# A nanobody against a bacterial peroxiredoxin

The surface covered by this nanobody was mostly loop: a proline-rich stretch, a charged loop leading into a strand, and the end of a helix near the C-terminus. It belonged to a thioredoxin-dependent peroxiredoxin from a Deltaproteobacteria bacterium.

The target sequence: MTLLVAALSFFTGCAEPTPKDSGPATDDTASDTAADTATDTATDTAAPKLIGTPPEAAIDAPEFAAQNRDGAARARGNLLGQPTVMWFFPSADTPGCTIEGCGYRELQSHFDALGVQIVGVGFNPPEDMQAWAVDQSFTYELWTDTDRTLAMTYGAAKRVDQPSPSRITMLLDAEGRLLLEYVGAIDTGTHPGDVLADCEALFGR

The starting nanobody: QVQLVESGGGLVQVGGSLRLSCVVSGSIDNLHLMGWYRQAPGKRREMVADIYKDGSTNYAGSVKGRFTISRDNAKKTSYLQMNNVKPEDTGVYYCRLISSSVYWGQGTQVTVSS

Co-folded model of the target and the binder:
């Protein structure tokens, strides 16, 4: 039995087991031998439907000025060389954002195996991002969108003086171009897994 | 069932030209992003060129200025014109379609000989 989140393990920042049950647990047993001959026509579903939406035009990453949670500068060059999951979040250290961020933490090794970097983007100052990361044991990048260019470019903000960005996600290729956008209602508990599945379809071998 | 069929691969001399085609067959709801990737033995598959629905394009730096991607939406076909080929262009070329799903072709071999 999983100890409750109240079990203050030093390394458990994201220790809420509740969200992974998202509704009734589909028992894992059903899936183990389901791969039978007929369903081995996994080719029937060989092309799982993408959850994110591809854009109709090339959208290139802009020149921008951002800061990572340790205060280090980040700019367009930091989006090149590997694909990026860029997830915008309204505010650090809130329950919804923490659920989403913990989902990315739990799946980080799978993203790493695909060569995909995870970058959270928000409007909190770097020290708030760092405190949040320490509390939740996040090791991926968390950027403050200092000049609001990222949020305005991708539609996480409609005005530069907007107090917080909308919860949206952009999947960029290694050249900094938009491959998929996630701009509809995001379920913070399932979204990181949905993004990973799309990354597997795009970048898996 | 959606299938992507590449054609036009083969042997080409250094400095020469080759044109690859990829035809999409089957029922497909949208041809959002069509592209070409390549893989040399022992290496990861790498992007070569992409072309979006509006005709905008993206190229790998190693092929920019030498390769041209184009598409014919009515024929559900993309083309990769390979000019001034180099030995490092040798590999299996795969077409890719991003629609509501991601589809890959079976690949066509391009071998650049000196």
């Amino acid at each position: 039995m999983t100890l409750l989140v109240a079990a203050l393990s030093f390394f458990t920042g994201c220790a809420e087991p509740t969200p992974k049950d998202s509704g009734p647990a589909t028992d894992d047993t059903a899936s183990d031998t389901a791969a039978d001959t007929a369903t081995d026509t996994a080719t029937d579903t060989a092309a799982p439907k993408l959850i994110g939406t591809p854009p109709e035009a090339a959208i290139d990453a802009p020149e921008f000025a951002a800061q990572n949670r340790d205060g280090a500068a980040r700019a367009r060059g930091n989006l090149l060389g590997q694909p990026t999951v860029m997830w915008f979040f309204p505010s650090a250290d809130t329950p919804g954002c923490t659920i989403e961020g913990c989902g990315y933490r739990e799946l980080q090794s799978h993203f790493d195996a695909l060569g995909v970097q995870i970058v959270g983007v928000g409007f909190n100052p770097p020290e708030d991002m760092q405190a949040w990361a320490v509390d939740q044991s996040f090791t991926y990048e968390l950027w403050t969108d200092t000049d609001r260019t990222l949020a305005m470019t991708y539609g996480a903000a409609k005005r530069v003086d907007q107090p917080s960005p909308s919860r949206i996600t952009m999947l960029l290729d290694a050249e900094g171009r938009l491959l998929l956008e996630y701009v509809g209602a995001i379920d913070t508990g399932t979204h990181p897994g949905d993004v990973l599945a799309d990354c597997e379809a795009l970048f898996g071998r | 069932q959606v299938q992507l069929v590449e054609s036009g691969g083969g042997l080409v001399q250094v400095g020469g030209s080759l044109r690859l085609s990829c035809v999409v067959s089957g029922s497909i709801d949208n041809l959002h992003l069509m592209g070409w990737y390549r893989q040399a033995p022992g290496k990861r598959r790498e992007m070569v060129a992409d072309i979006y629905k509006d005709g905008s394009t993206n190229y790998a730096g190693s092929v920019k200025g030498r390769f041209t991607i184009s598409r014919d939406n009515a024929k559900k076909t993309s083309y990769l014109q390979m000019n001034n080929v180099k030995p490092e262009d040798t590999g299996v070329y795969y077409c890719r379609l991003i629609s509501s799903s991601v589809y890959w072709g079976q690949g066509t071999q391009v071998t650049v000989s000196s």

Numbering ran sequentially along each chain, with no antibody scheme. Every structure and every verdict on binding here came from computation, with no experiment behind it. Each step mutated the parent sequence, meaning the best design so far, and was compared with it.

## 1. H32Y and S101E

H32Y in CDR1 and S101E in CDR3 were predicted to improve binding. The histidine had touched only target P54. Tyrosine also reached target P55, A58 and L179 and hydrogen-bonded to the L178 backbone. Binder E101 traded serine's hydrogen bonds to the target A47 and P48 backbone for packing against P48 and K49.

The larger ring plausibly filled the site better, but the mutations came together and the nanobody shifted, giving its Y52 a hydrogen bond to target D173. Both were kept.

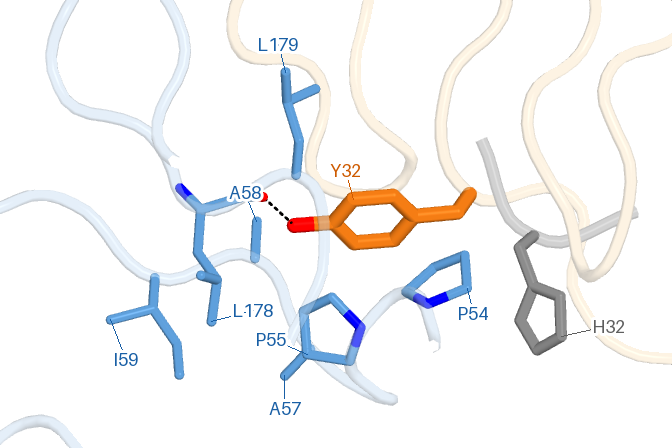
H32Y beside target P54, P55, A58, L178 and L179, with the old side chain gray, the new one orange and the target blue. Only one of the repeated predictions is pictured each time, with dashes for its possible hydrogen bonds; the discussion ignores those that don't recur across predictions.

## 2. Y52F and K53I

With Y52F and K53I, both in CDR2, the design ranked lower. Phenylalanine still lay against target A58, R177 and L179 but had no hydroxyl for D173. Isoleucine lost lysine's hydrogen bond to the target E56 backbone, and the binder moved. Either polar loss could have mattered, and the parent sequence stayed.

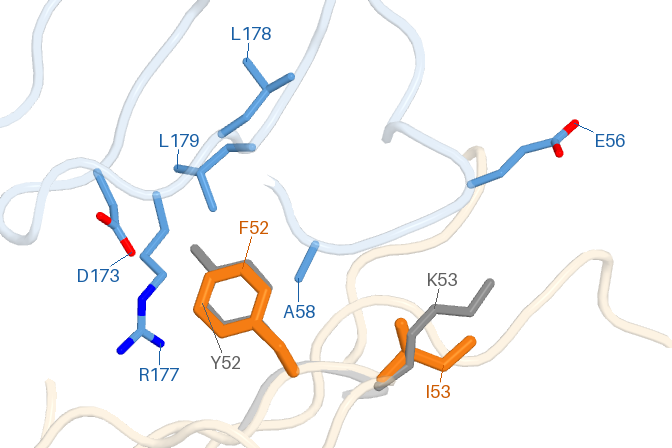
Y52F and K53I near target E56, A58, D173 and R177.

## 3. S56Y and V102L

The pair S56Y and V102L was computed to be favorable. In CDR2, tyrosine rested against target R177, where serine had made a hydrogen bond. In CDR3, valine had packed only against target L50, whereas leucine also covered P48, A201 and L202. Its extra reach probably suited this nonpolar patch between loop and helix, though its share was not isolated. Both mutations were carried forward.

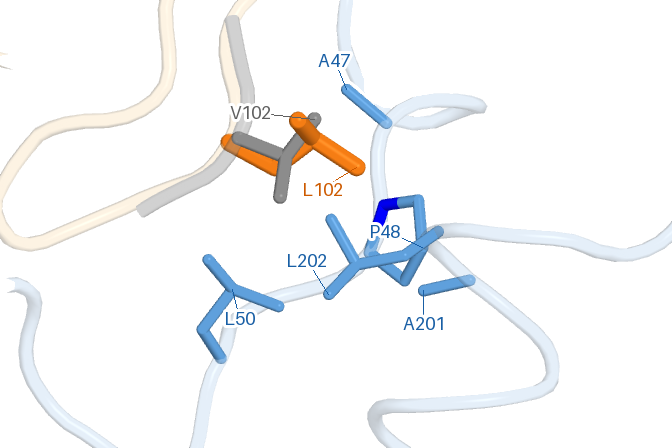
V102L among target P48, L50, A201 and L202.

## 4. Y52M and Y56R

Y52M with Y56R left the ranking about unchanged. Methionine lay against target A58 and R177 but gave up D173 and L179, while the new arginine formed a salt bridge with target D60. Target R177 switched its salt bridge from binder D54 to binder D50. Gains and losses may have cancelled, and neither mutation was kept.

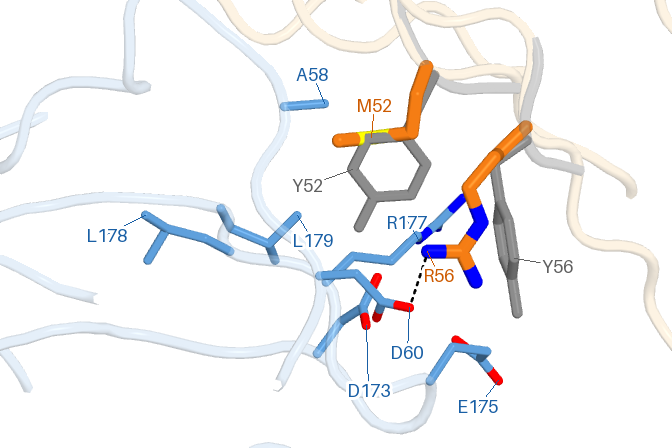
Y52M and Y56R with target A58, D60, D173 and R177.

## 5. Y32L and Y56F

After Y32L and Y56F, the modelled interaction got much weaker. The variant could not be placed reliably, so its contacts were unknown. Leucine lacked the ring that had covered target P54 and P55, and its side chain could not hydrogen-bond to L178. That was a plausible cause, though the hydroxyl at binder position 56 went too.

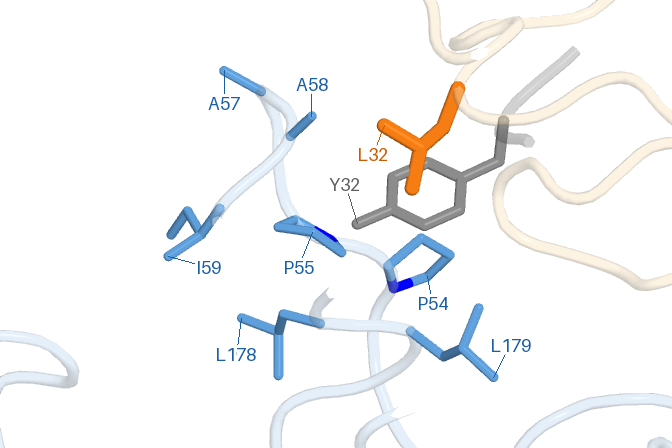
Y32L alongside target P54, P55, A58 and L178.

## 6. Y52M and D54N

Y52M returned, now with D54N, and the pair was predicted to impair binding. Methionine again lost the hydrogen bond to target D173. Neutral asparagine stayed against target A58, and the salt bridge to target R177 again passed to binder D50. Unlike step 4, there was no new bridge to target D60, which may explain the difference.

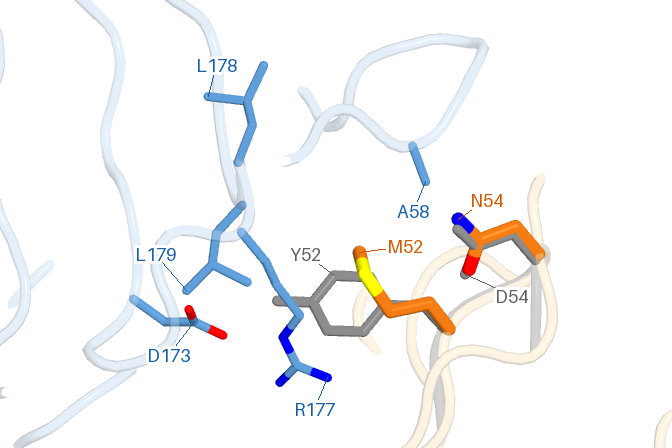
Y52M and D54N near target A58, D173 and R177.

## 7. L33A, R96W and L102W

The combination of L33A, R96W and L102W ranked far lower. No dependable complex emerged. In the parent sequence, L33 had only grazed the target, while R96 had hydrogen-bonded to the target L202 backbone and binder L102 had occupied the adjoining nonpolar patch. Two tryptophans may have crowded that helix end.

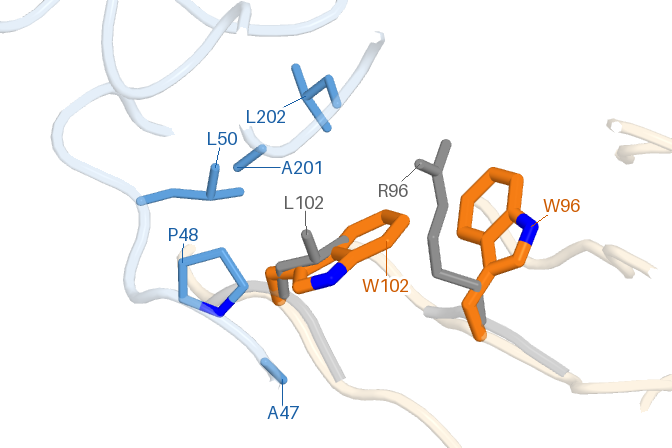
L102W and R96W laid onto the parent's pose, by target P48, L50, A201 and L202.

## 8. Y32H and L102V

Y32H and L102V restored two starting residues and were computed to be strongly unfavorable. The binding geometry became uncertain, perhaps because packing shrank at two separate patches. Yet the starting nanobody had formed a modelled interface with both residues, so the contacts did not fully explain the size of the drop.

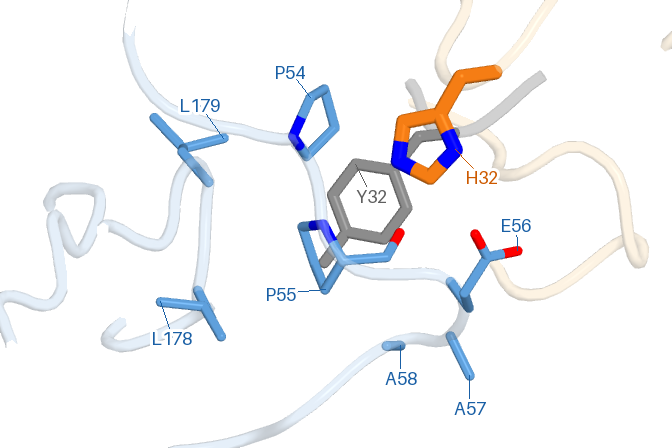
Y32H next to target P54, P55, L178 and L179.

## 9. I28T, Y52R and E101W

The variant carrying I28T, Y52R and E101W was expected to be a stronger binder. Binder position 28 made no lasting contact before or after. R52 exchanged tyrosine's hydrogen bond to target D173 for a salt bridge with target D60. It also sat near the positive target R177, a repulsion perhaps eased by binder D50, which took over pairing with R177 from binder D54.

Glutamate at binder position 101 had by now touched only target K49; tryptophan spread across A47, P48 and K49. The charge pair, the broader packing or both could have helped. All three mutations entered the parent sequence.

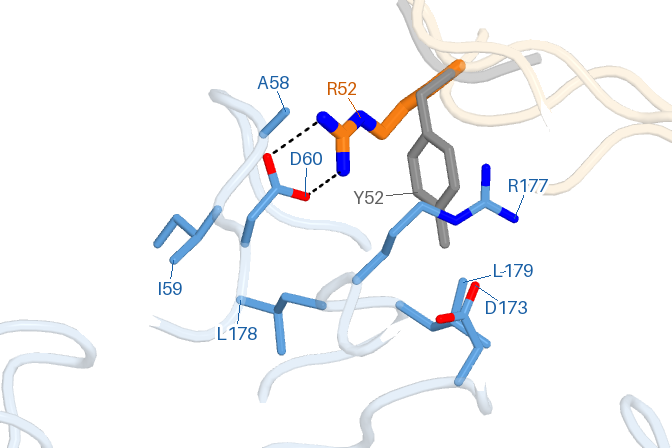
Y52R among target A58, D60, D173 and R177.

## 10. S100Y, L102Y and Y103V

Three CDR3 mutations, S100Y, L102Y and Y103V, were predicted to impair binding severely. The model found no convincing placement. Previously, binder S100 and L102 had made backbone hydrogen bonds with target L50 and P48, while binder Y103 had leaned on target A47. Two new rings may have obstructed that close approach of the main chains.

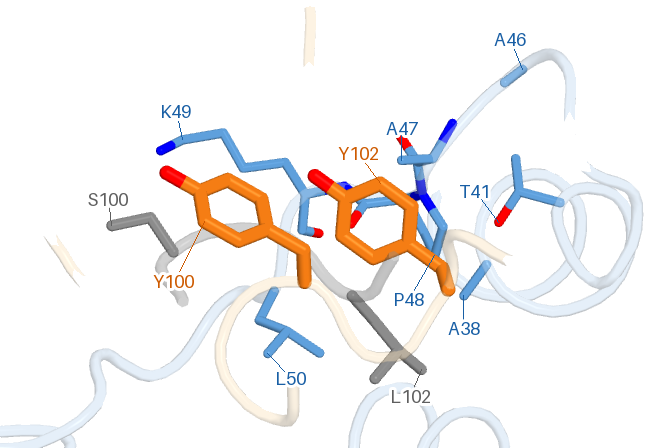
L102Y and S100Y superimposed on the parent's pose, near target A47, P48, K49 and L50.

## 11. Y32P and Y56K

With Y32P and Y56K, the design ranked much lower. Proline touched target P54 and E56 but lost the P55 packing and the L178 hydrogen bond, and the nanobody shifted. Lysine left target R177 for A58 and a salt bridge with D60, while binder R52 lost its own bridge there. The charge pair had merely changed hands, probably offering little to offset the missing tyrosines.

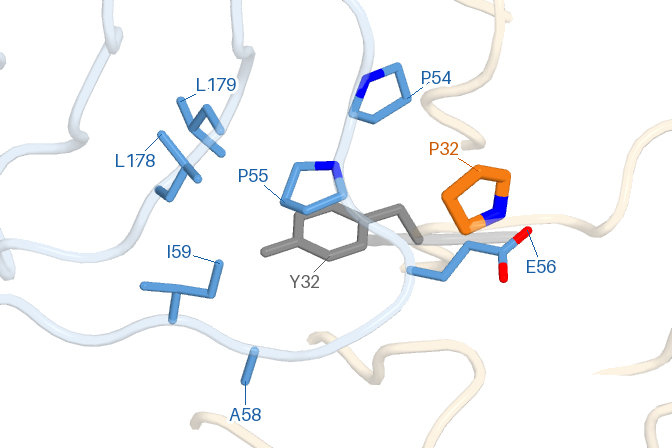
Y32P beside target P54, P55, E56 and L178.

## 12. R52N and S100D

R52N and S100D were computed to be highly unfavorable. With no trustworthy structure, any explanation rested on the parent's contacts. Short, neutral asparagine could not replace the salt bridge to target D60, and aspartate added a charge where the binder's backbone had paired with target L50.

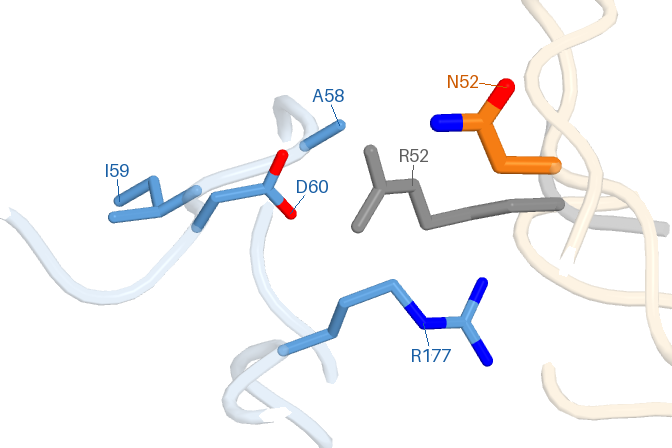
R52N with target A58, I59, D60 and R177.

## 13. Y32A, L33M and S100R

The modelled interaction became far weaker with Y32A, L33M and S100R. The variant's position on the target was unresolved. Alanine removed the ring that had covered target P54 and P55, a likely cost, but the long arginine near target L50, or the methionine at a previously marginal contact, could also have contributed.

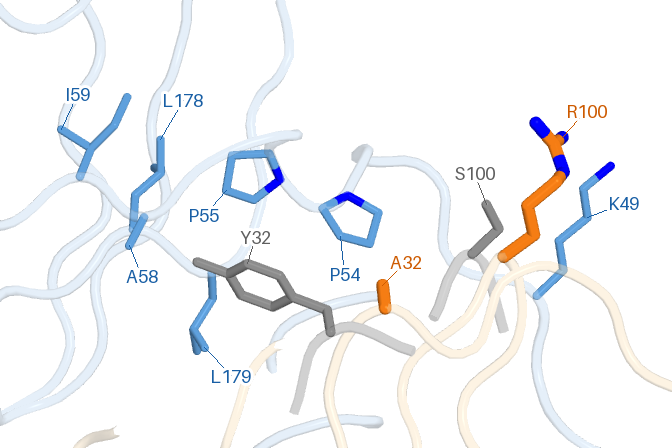
Y32A and S100R near target K49, P54, P55 and L178.

## 14. D50S, S100T and Y103D

D50S, S100T and Y103D gave what was expected to be a much weaker binder. No new contacts could be assigned with confidence. Serine removed the charge that had paired with target R177, threonine added a branch beside target L50, and aspartate replaced the ring on target A47. Their effects could not be separated.

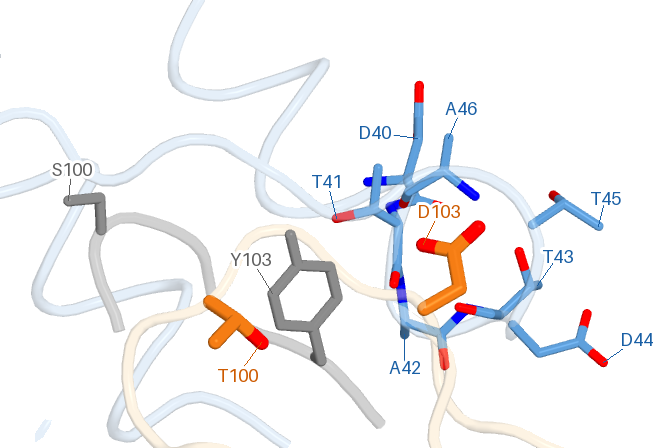
S100T and Y103D laid onto the parent's pose, alongside target D40 through A46.

## 15. R52N and W101Y

R52N, this time with W101Y, ranked far below the parent sequence. Tyrosine retained tryptophan's partners, target A47, P48 and K49. Asparagine, however, only brushed target A58 and lost D60 and R177. Binder Y56 also came off target R177, and binder L102 stopped packing against target P48. The contacts pointed toward R52N, without clearing the smaller ring.

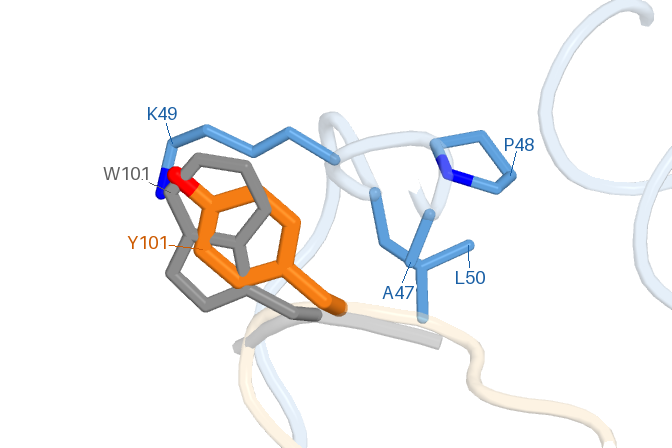
W101Y against target A47, P48, K49 and L50.

## 16. L33E and N58I

L33E and N58I were predicted to impair binding greatly. Isoleucine kept the contact with target E175 and added R177. Glutamate formed a salt bridge with target R177 but also approached the negative D173. Repulsion, or the cost of partly burying a charge, may have outweighed the added contacts.

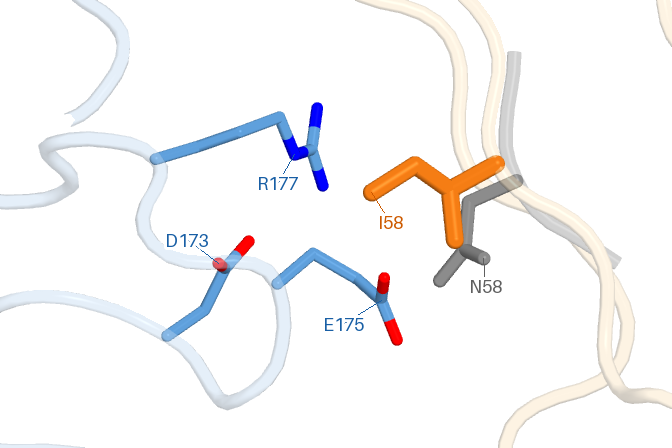
N58I near target D173, E175 and R177.

## 17. S100T, W101L and L102W

Together, S100T, W101L and L102W were computed to be very unfavorable. Threonine lost the backbone hydrogen bond with target L50, and leucine no longer covered target P48. Tryptophan lost both the backbone bond to target P48 and the packing against L202. Despite small gains elsewhere, CDR3 seemed to have loosened from the target loop.

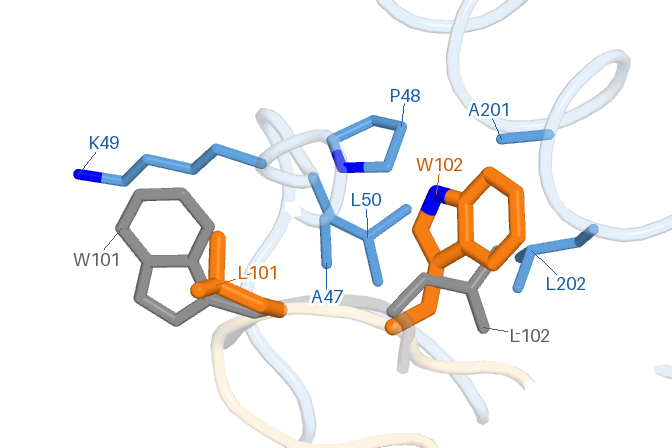
L102W and W101L among target A47, P48, K49, L50, A201 and L202.

## What this target wanted from a binder

The best design came from step 9 and ranked far higher than the start, with a confidently predicted interface. Its net mutations were I28T, H32Y, Y52R, S56Y, S101W and V102L.

The final sequence: QVQLVESGGGLVQVGGSLRLSCVVSGSTDNLYLMGWYRQAPGKRREMVADIRKDGYTNYAGSVKGRFTISRDNAKKTSYLQMNNVKPEDTGVYYCRLISSWLYWGQGTQVTVSS

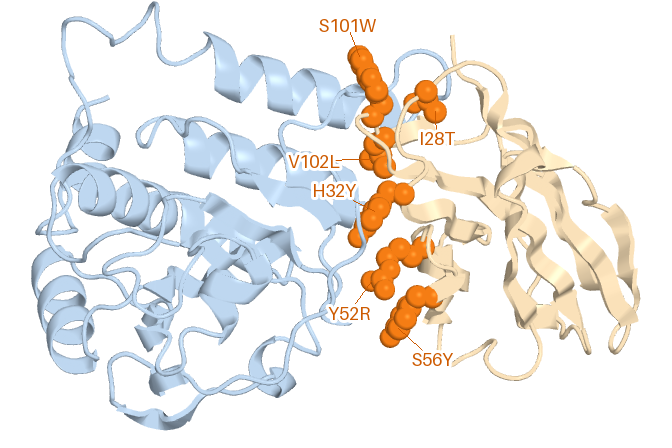
The whole final complex, with the target pale blue, the binder pale orange and the side chains that differ from the start as orange spheres.

Mutations always came in groups, so the preference at each position remained an inference. In CDR1, the predictions favored tyrosine at position 32, covering target P54 and P55 and hydrogen-bonding to the L178 backbone.

In CDR2, they favored complementary charges: binder R52 with target D60, binder D50 with target R177, and binder K53 with target E56. Binder Y56 added a ring against target R177.

In CDR3, they favored a small serine at 100, a broad tryptophan at 101 and a medium-sized leucine at 102. These paired with the target's backbone at P48 and L50, covered A47 through K49, and reached A201 and L202. Binder R96 and Y103 flanked them, contacting target L202 and A47 respectively.

The predictions went against designs that replaced binder Y32, put asparagine at 52, enlarged S100, placed an aromatic ring at 102, or brought an acid to position 33, near target D173. An added salt bridge did not ensure a higher rank; the favored design combined its charge pairs with close packing and intact backbone hydrogen bonds.